# Mutating a helical minibinder against a hemerythrin-like protein

The starting design was an 89-residue minibinder that laid its long first helix across a hemerythrin-like domain-containing protein from a Deltaproteobacteria bacterium. Its second and third helices added contacts along one side.

Target sequence: MTSFDALESAHRDIVPRLQMLCDAVRDAGEKDQLVFFDEIRVRIEKAHSVDELLEPFMALSTSAFRGFAMNWESIAILDEVLETSSHISEILARGEETVH

Starting binder: QRSDDREKKFYKLIISLLVELLEEAKKERRRRRRRRRRRDDDEDDDDDDDEDEEEERRRRRKFRKLLKELPKLLKKSGKEAVLYHRLLQ

This is the structural model for those sequences.
């Protein structure tokens, strides 16, 4: 019995925050940001395995280097998304240790 | 029959690399929040601008270096990196 389900955690914790982020950037009129984050949101939402999380999480990591001009509300949400995706990734990195 | 063990090792390496990428992204977000707060104060910032630019260049170079490792790992595992290339443009 595993105590951590990375896919369920991403669906529960990341997808709603990406929805909030998409709403915030849409309200701010930032079309490029919306396209970028909405594609990531959809990919995580439709993911059926941990393998399918790797590429959207990598795309999230690039958000810090894309030169988006984000307002404070959007930045706060993005920071939460990055923290959560980083936390899930750290658990996954430890979860493949096998018994000798 | 040992291909499953090798695939699991590659996934672990890819996930470990992803952890590093996300850490660098969080550090860059923290740097940009600090820089934005200083600019809102409209303070004297001659020396701080040079240090911020150097830190940004160093972090971007480290991030690109890490990104270049990911396609190599995906290729070794037999996975396609189509989304990776599309999203990194």
């Amino acid at each position: 019995m595993t105590s951590f389900d990375a896919l369920e955690s991403a669906h529960r914790d990341i997808v709603p925050r990406l929805q909030m982020l998409c709403d915030a950037v849409r309200d701010a009129g930032e079309k490029d940001q919306l396209v970028f984050f909405d594609e990531i949101r959809v990919r995580i939402e439709k993911a059926h395995s941990v393998d399918e999380l790797l590429e959207p999480f990598m795309a999230l990591s690039t958000s810090a280097f894309r030169g988006f001009a984000m307002n404070w509300e959007s930045i706060a949400i993005l920071d939460e998304v990055l923290e959560t995706s980083s936390h899930i990734s750290e658990i996954l990195a430890r979860g493949e240790e096998t018994v000798h | 029959q040992r291909s499953d063990d090798r695939e699991k090792k590659f996934y672990k390496l890819i996930i470990s690399l992803l952890v590093e990428l996300l850490e660098e992204a969080k550090k860059e977000r923290r740097r940009r929040r600090r820089r934005r707060r200083r600019r809102d104060d409209d303070e004297d910032d001659d020396d701080d601008d040079d240090e911020d630019e150097e830190e940004e260049r160093r972090r971007r170079r480290k991030f690109r270096k890490l990104l270049k490792e990911l396609p190599k790992l995906l290729k070794k595992s037999g996975k396609e990196a189509v989304l990776y290339h599309r999203l990194l443009q």

The binder's Leu18 and Leu22 sat centrally, on a patch that included the target's Phe57, Met58 and Ser61. Farther along helix 1, basic side chains met the target's Asp79 and Glu83, while Phe63 of helix 2 lay against the target's Phe65.

All structures and binding effects described here were predicted computationally, and none is an experimental result. Each candidate carried several binder mutations and was compared with the current lead, initially the starting design.

## Helix 1 and the side chains beside it

The first candidate changed arginine 32 to lysine, arginine 36 to glycine and glutamate 80 to aspartate. Arg32 and Arg36 had hydrogen-bonded to the target's backbone at Ala64 and Met70, respectively, with Arg36 also resting on its Trp72. Glu80, in a loop, had grazed the target's Glu55. Predicted affinity was far lower, and no reliable pose emerged. Glycine may have both removed the tryptophan contact and loosened the helix.

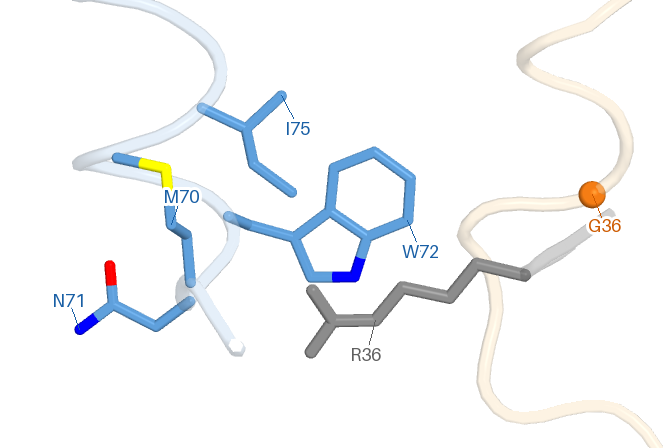
Arginine 36 to glycine, overlaid on the earlier pose near target Met70 and Trp72, with the old side chain gray, the new one orange and the target's residues blue. In every panel, a dashed line is a polar contact in that particular model; the text follows the consensus of the predictions, so the two can differ.

Next came leucine 21 to methionine, leucine 22 to alanine and glutamate 24 to tyrosine. Leu22 had nestled against the target's Ser61, Ser85 and Ser86, whereas Leu21 only brushed its Met58 and Ser61, and Glu24 its Phe65. Predicted affinity fell sharply, leaving the binder's placement uncertain. Alanine plausibly left a hollow in the middle of the interface.

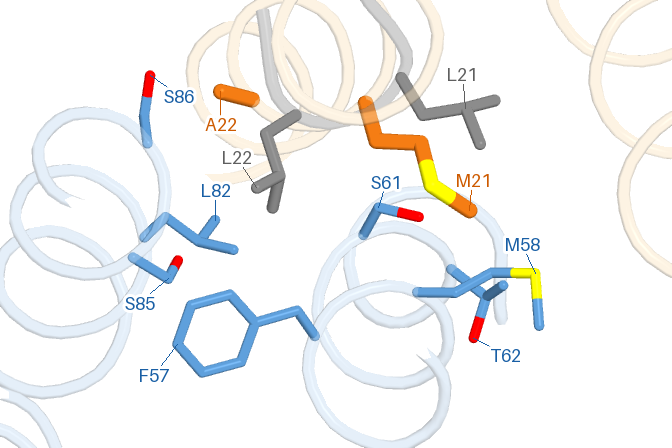
Leucine 22 to alanine and leucine 21 to methionine, overlaid on the earlier pose near target Met58, Ser61 and Ser85.

The third candidate combined leucine 22 to phenylalanine, at the same serine patch, with aspartate 49 to glutamate and arginine 86 to leucine. Asp49 had no steady contact, while Arg86 formed a salt bridge with the target's Glu39 close to its like-charged Arg43. Predicted affinity was lower. Phe22 kept the serines and also reached the target's Phe57, Leu60 and Leu82, but the binder's Lys26 lost hold of that Leu82. Neither Glu49 nor Leu86 engaged the target. Crowding by the ring, or the missing salt bridge, may have outweighed the added packing.

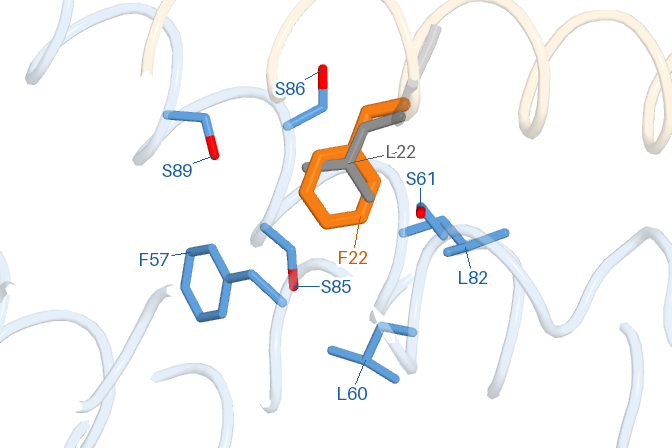
Leucine 22 to phenylalanine among target Phe57, Leu60, Ser61 and Leu82.

## The hydrophobic contacts across the helices

Isoleucine 15 to arginine, arginine 36 to alanine and phenylalanine 63 to glutamate were tried together. Ile15 had leaned on the target's Leu92 and Ala93, Arg36 on its Trp72, and Phe63 on its Ser61, Thr62 and Phe65. The result was a much lower predicted affinity and no trustworthy pose. Burying charges where nonpolar side chains had been was a likely cost, since charges shed their water reluctantly.

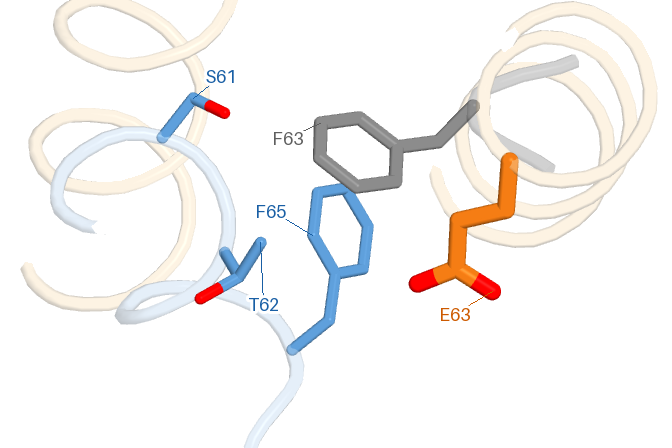
Phenylalanine 63 to glutamate, overlaid on the earlier pose beside target Ser61, Thr62 and Phe65.

Another candidate made leucine 21 to phenylalanine, phenylalanine 63 to glutamine and leucine 67 to methionine. Leu21 and Leu67 had both touched the target's Met58, the former lightly, and Phe63 lay against its Phe65. Predicted affinity dropped steeply, and the complex could not be modelled with confidence. Glutamine, although uncharged, may have been a poor substitute for a flat aromatic face.

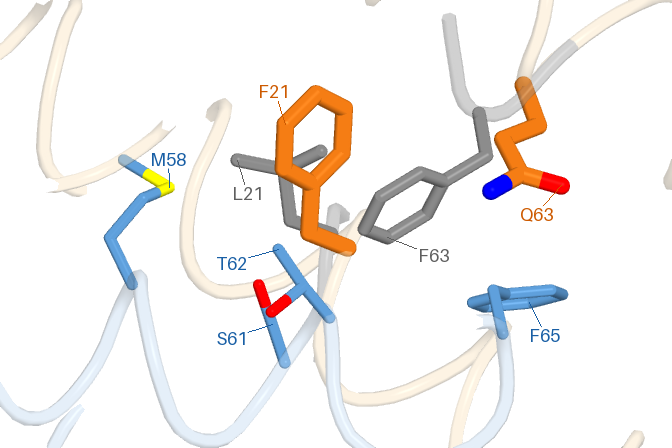
Phenylalanine 63 to glutamine and leucine 21 to phenylalanine near target Met58, Thr62 and Phe65.

Leucine 22 to glycine, at the serine patch, was joined by arginine 86 to tyrosine and leucine 87 to glutamine in helix 3. Arg86 had paired with the target's Glu39, and Leu87 had rested on its Ala59, with a backbone hydrogen bond to its Arg66. Predicted affinity was far lower, with no settled pose. Alongside the alanine and phenylalanine results, this suggested that leucine suited position 22, though none of those mutations was tested alone.

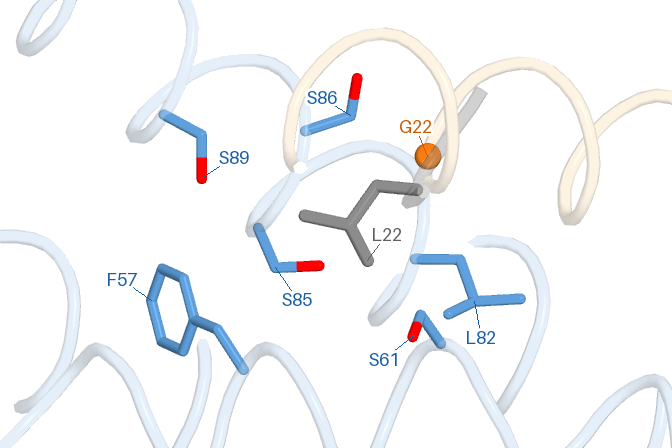
Leucine 22 to glycine, overlaid on the earlier pose near target Ser61, Ser85 and Ser86.

## The polar stretch of helix 1 and its surroundings

The seventh candidate carried glutamate 23 to glutamine, arginine 33 to lysine and arginine 36 to lysine. Glu23 had sat near the target's like-charged Glu90, Arg33 had formed a salt bridge with its Asp79, and Arg36 had contacted its Met70 backbone and Trp72. Predicted affinity was higher, and this became the current lead.

Gln23 hydrogen-bonded to the target's Glu90, and Lys33 kept the salt bridge. Both lysines lay against the target's Trp72 and Ile75, with Lys36 also reaching its Asn71, and the binder's Arg37 and Asp40 joined in at that tryptophan. Meanwhile, Leu18 lost the target's Leu54 and Arg29 lost its bridge to Asp79. Relief of repulsion and better coverage of the tryptophan could each have contributed.

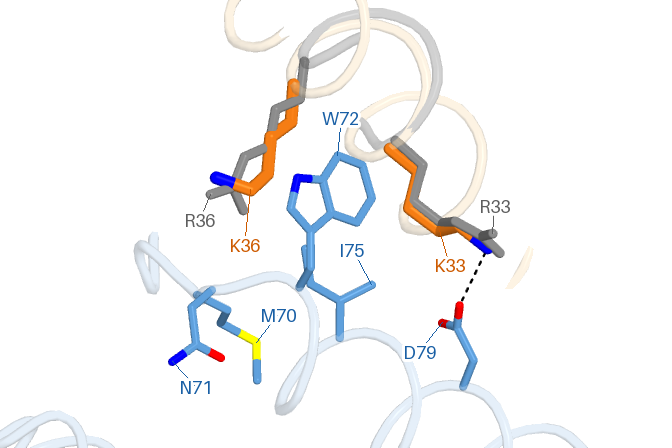
Arginine 36 to lysine and arginine 33 to lysine beside target Trp72, Ile75 and Asp79.

On this lead, lysine 33 to tryptophan was combined with arginine 59 to phenylalanine and leucine 87 to phenylalanine. Lys33 had linked the target's Trp72, Ile75 and Asp79, Arg59 had lain on its Phe65, and Leu87 on its Ala59. Predicted affinity was much lower, and no dependable pose was found. Tryptophan could not keep the salt bridge, and the bulky rings may not have fitted.

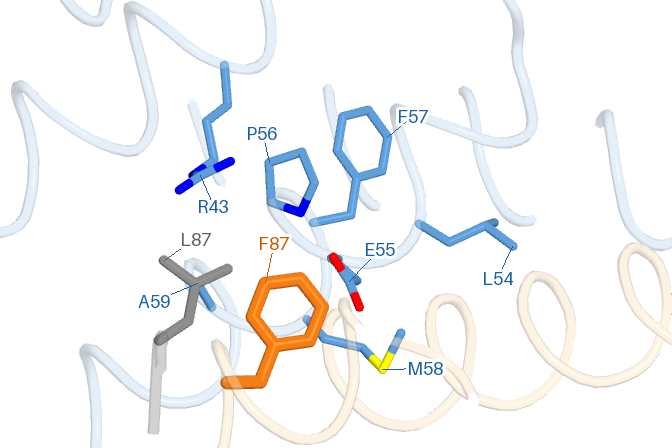
Leucine 87 to phenylalanine, overlaid on the earlier pose near target Glu55, Met58 and Ala59.

Valine 19 to alanine, leucine 83 to proline and leucine 88 to isoleucine followed. Val19 had touched the target's Ser89 and Glu90, Leu83 its Arg43 and Glu55, and Leu88 nothing consistently. Predicted affinity was essentially unchanged, so the current lead stayed. Ala19 retained only Ser89, and Pro83 and Ile88 made no steady contact. The binder's Leu18 and Leu22 gained the target's Leu54 and Phe57, respectively, perhaps offsetting these losses and those of hydrogen bonds from Lys26 and Arg32.

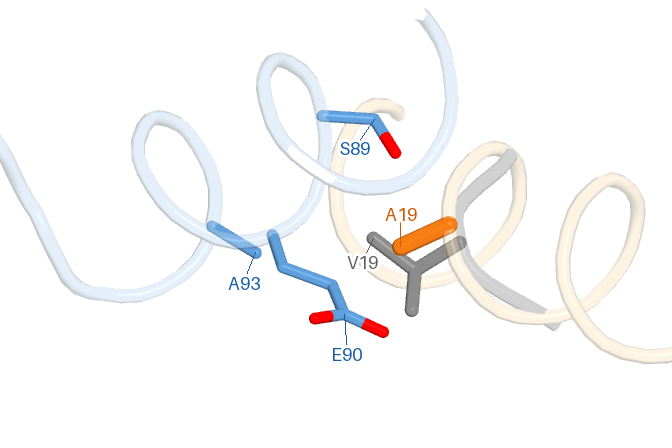
Valine 19 to alanine near target Ser89, Glu90 and Ala93.

## The Met58 patch and its margins

The tenth candidate introduced leucine 18 to arginine, alanine 25 to glutamate and leucine 70 to methionine. Leu18 had covered the target's Phe57, Met58 and Ser89, Ala25 had sat against its Ser61, and Leu70 against its Met58. A large fall in predicted affinity followed, with no credible pose. The long, charged replacements probably found neither room nor partners in this central patch.

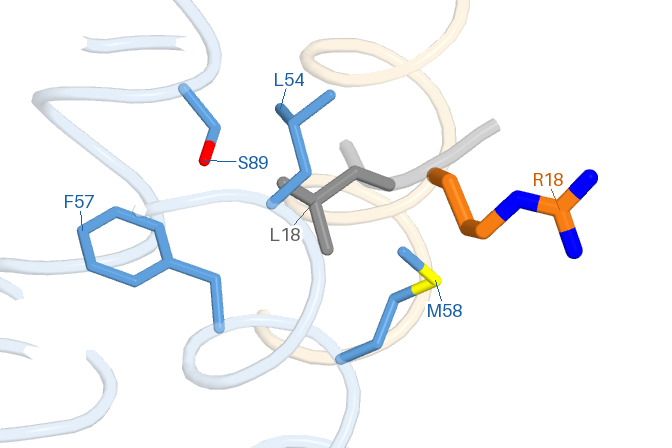
Leucine 18 to arginine, overlaid on the earlier pose near target Phe57, Met58 and Ser89.

Glutamine 23 to leucine came with leucine 83 to proline and leucine 88 to methionine. Gln23 had hydrogen-bonded to the target's Glu90, Leu83 had met its Arg43 and Glu55, and Leu88 had no regular partner. Predicted affinity was far lower and the pose unresolved. Because Pro83 had been tolerated earlier, suspicion fell more on the other mutations, particularly Leu23, whose side chain cannot hydrogen-bond.

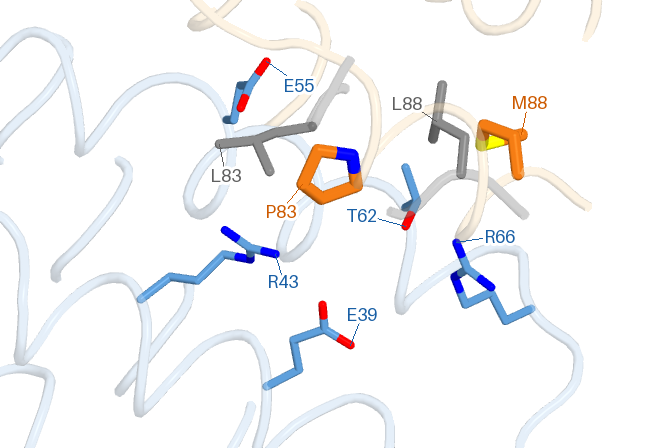
Leucine 83 to proline and leucine 88 to methionine, overlaid on the earlier pose near target Arg43, Glu55 and Arg66.

The next set was tyrosine 11 to phenylalanine, leucine 18 to tyrosine and phenylalanine 63 to leucine. In the current lead, Tyr11 skimmed the target's Val50, Asp51 and Leu54, Leu18 lay on its Phe57 and Met58, and Phe63 on its Phe65. Predicted affinity declined steeply, without a convincing pose. Like arginine, tyrosine may have been too large and polar for position 18, while leucine offered less surface at 63.

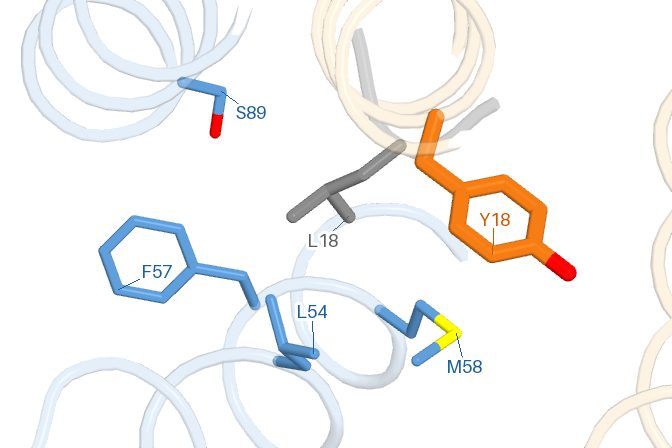
Leucine 18 to tyrosine, overlaid on the earlier pose near target Leu54, Phe57 and Met58.

Aspartate 40 to glutamine was tested with phenylalanine 63 to valine and arginine 86 to tyrosine. Asp40 had hydrogen-bonded to the target's Trp72, Phe63 had covered its Thr62 and Phe65, and Arg86 now sat near its Arg43 with no salt bridge. Predicted affinity was much lower, and the binder could not be placed reliably. Any relief of repulsion was perhaps outweighed by shrinking Phe63 or neutralizing Asp40.

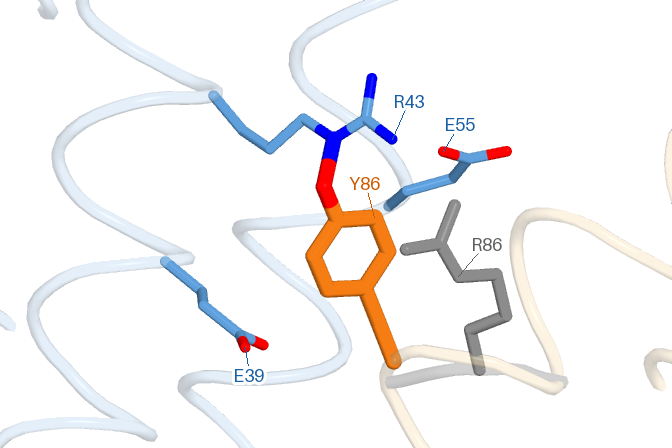
Arginine 86 to tyrosine near target Glu39, Arg43 and Glu55.

A further candidate made leucine 21 to serine, arginine 37 to valine and leucine 88 to threonine. Leu21 had grazed the target's Met58 and Ser61, Arg37 had rested on its Trp72, and Leu88 had no lasting contact. Predicted affinity came out far lower, with the pose in doubt. These modest contacts hardly explained so large a loss, though serine, valine and threonine all favor helices less than the residues they replaced.

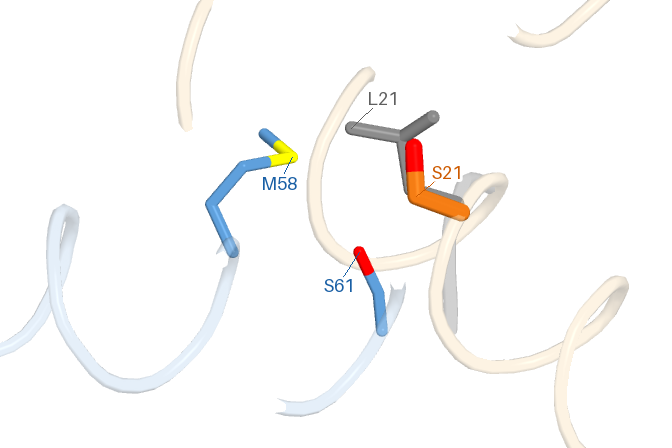
Leucine 21 to serine beside target Met58 and Ser61.

## The ends and flanks of the interface

Isoleucine 15 to leucine accompanied glutamate 24 to arginine and, in the loop, lysine 79 to arginine. Ile15 had fitted against the target's Leu92 and Ala93, Glu24 had brushed its Phe65, and Lys79 had formed a salt bridge with its Asp51. Predicted affinity was sharply lower, with no assured pose. The contacts offered no clear explanation, although side-chain shape at 15 or the charge reversal at 24 might have mattered.

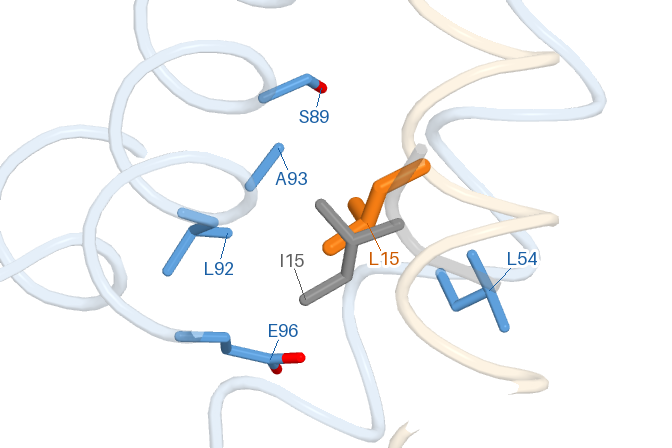
Isoleucine 15 to leucine near target Ser89, Leu92 and Ala93.

The sixteenth candidate combined glutamate 28 to glycine, arginine 86 to alanine and leucine 88 to phenylalanine. Glu28 had lain across the target's Ala64 and Phe65, Arg86 was near its Arg43, and Leu88 had no stable contact. Predicted affinity fell a long way, and no firm pose remained. Glycine probably sacrificed packing and made the main binding helix more flexible.

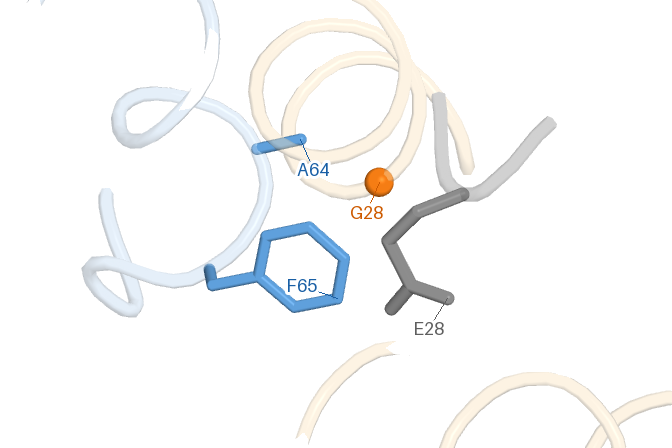
Glutamate 28 to glycine, overlaid on the earlier pose beside target Ala64 and Phe65.

Isoleucine 14 to asparagine, leucine 70 to methionine and leucine 87 to histidine altered each helix. The original side chains had met the target's Leu54, Met58 and Ala59, respectively. Predicted affinity was far lower, and the arrangement of the complex was uncertain. Asparagine and histidine may have been too polar for this nonpolar strip.

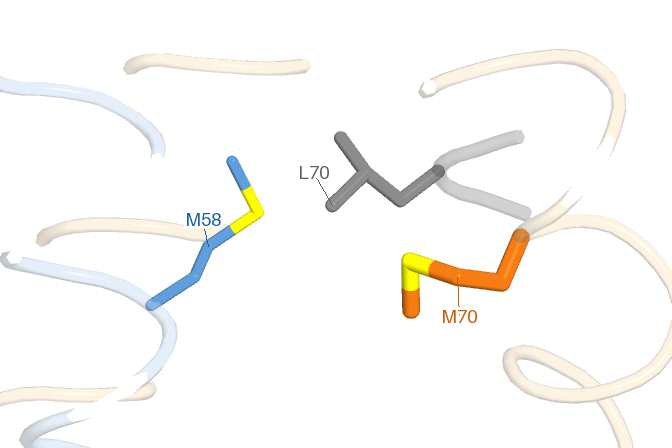
Leucine 70 to methionine, overlaid on the earlier pose beside target Met58.

Then came isoleucine 15 to valine, glutamine 23 to glutamate and phenylalanine 63 to tyrosine. Ile15 had contacted the target's Leu92 and Ala93, Gln23 its Glu90, and Phe63 its Ser61, Thr62 and Phe65. Predicted affinity dropped greatly, with no secure pose. Glu23 presumably restored the repulsion, but the starting design had held a pose despite it, so the smaller valine or the added hydroxyl may have shared responsibility.

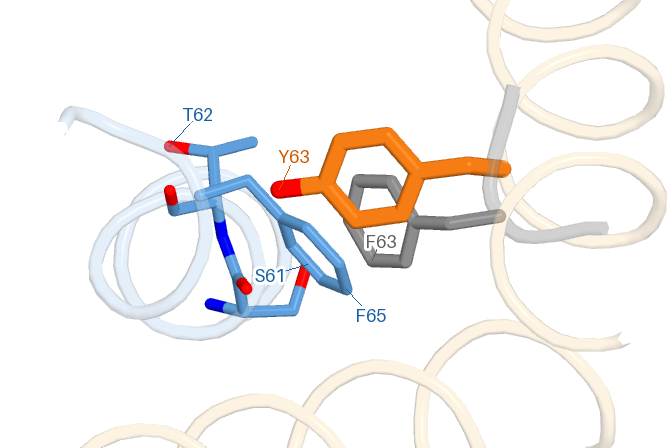
Phenylalanine 63 to tyrosine, overlaid on the earlier pose near target Ser61, Thr62 and Phe65.

Lysine 26 to leucine was combined with arginine 32 to isoleucine and aspartate 40 to glutamate. Lys26 had lain against the target's Leu82, Glu83 and Ser86, with a salt bridge to the glutamate and a hydrogen bond to the serine. Arg32 had hydrogen-bonded to the target's Ala64 backbone, and Asp40 to its Trp72. Predicted affinity rose, making this the current lead.

Leu26 kept the packing against the target's Leu82 and Glu83, while Ile32 only grazed its Ala64. The longer Glu40 both hydrogen-bonded to the target's Trp72 and lay against it. The binder's Arg29 regained its salt bridge to the target's Asp79 and reached its Leu78 and Ile75 backbone, although Lys36 lost its contact with Asn71. Added nonpolar contact and the better-anchored Arg29 plausibly outweighed the lost polar bonds, but no single mutation could be credited.

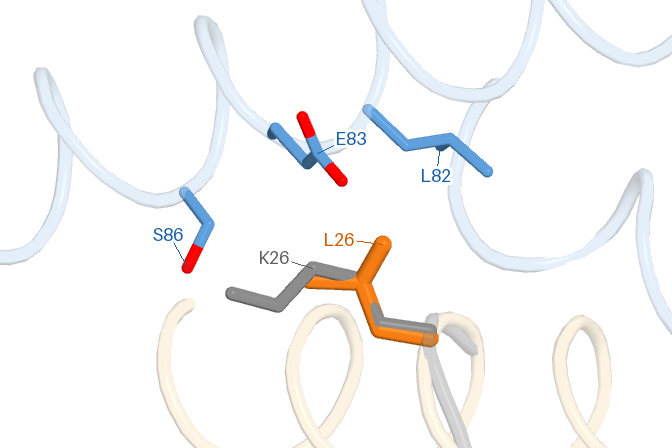
Lysine 26 to leucine beside target Leu82, Glu83 and Ser86.

## The resulting interface

That candidate was the best overall, with a confidently modelled interface and a predicted affinity far higher than the starting design's. It carried forward Gln23, Lys33 and Lys36, and added Leu26, Ile32 and Glu40, all in helix 1.

Final binder: QRSDDREKKFYKLIISLLVELLQEALKERRRIKRRKRRREDDEDDDDDDDEDEEEERRRRRKFRKLLKELPKLLKKSGKEAVLYHRLLQ

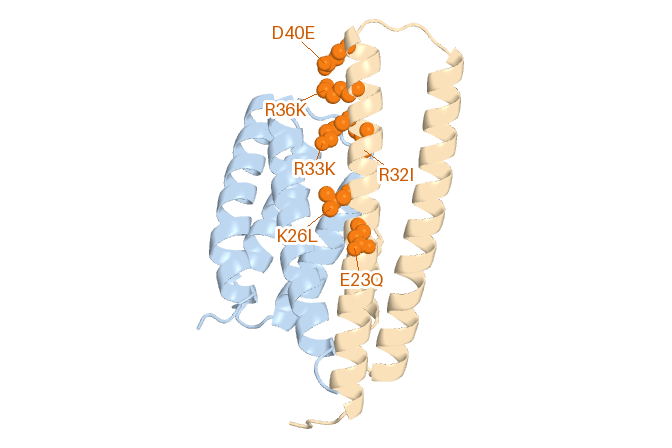
The final complex, with the target pale blue, the binder pale orange and the side chains that differ from the start shown as orange spheres.

The predictions favored a nonpolar, closely fitted center. The binder's Ile15 met the target's Leu92 and Ala93, Leu18 its Phe57 and Met58, Leu22 its serine patch, and Leu26 its Leu82. Alongside, Phe63 covered the target's Phe65, and Leu70 and Leu87 flanked its Met58. Every candidate that replaced binder residue 15, 18, 22, 63, 70 or 87 had lower predicted affinity, although always with other mutations present.

Toward the far end of helix 1, the predictions favored long side chains combining packing with polar bonds: Arg29 and Lys33 at the target's Asp79, and Lys33, Lys36 and Glu40 around its Trp72. Neutral glutamine was preferred at binder position 23, near the target's Glu90, though its hydrogen bond was not evident in the final model. The predictions argued against glycine in the binding helix, charges or oversized rings in the center, and an acid facing the target's Glu90.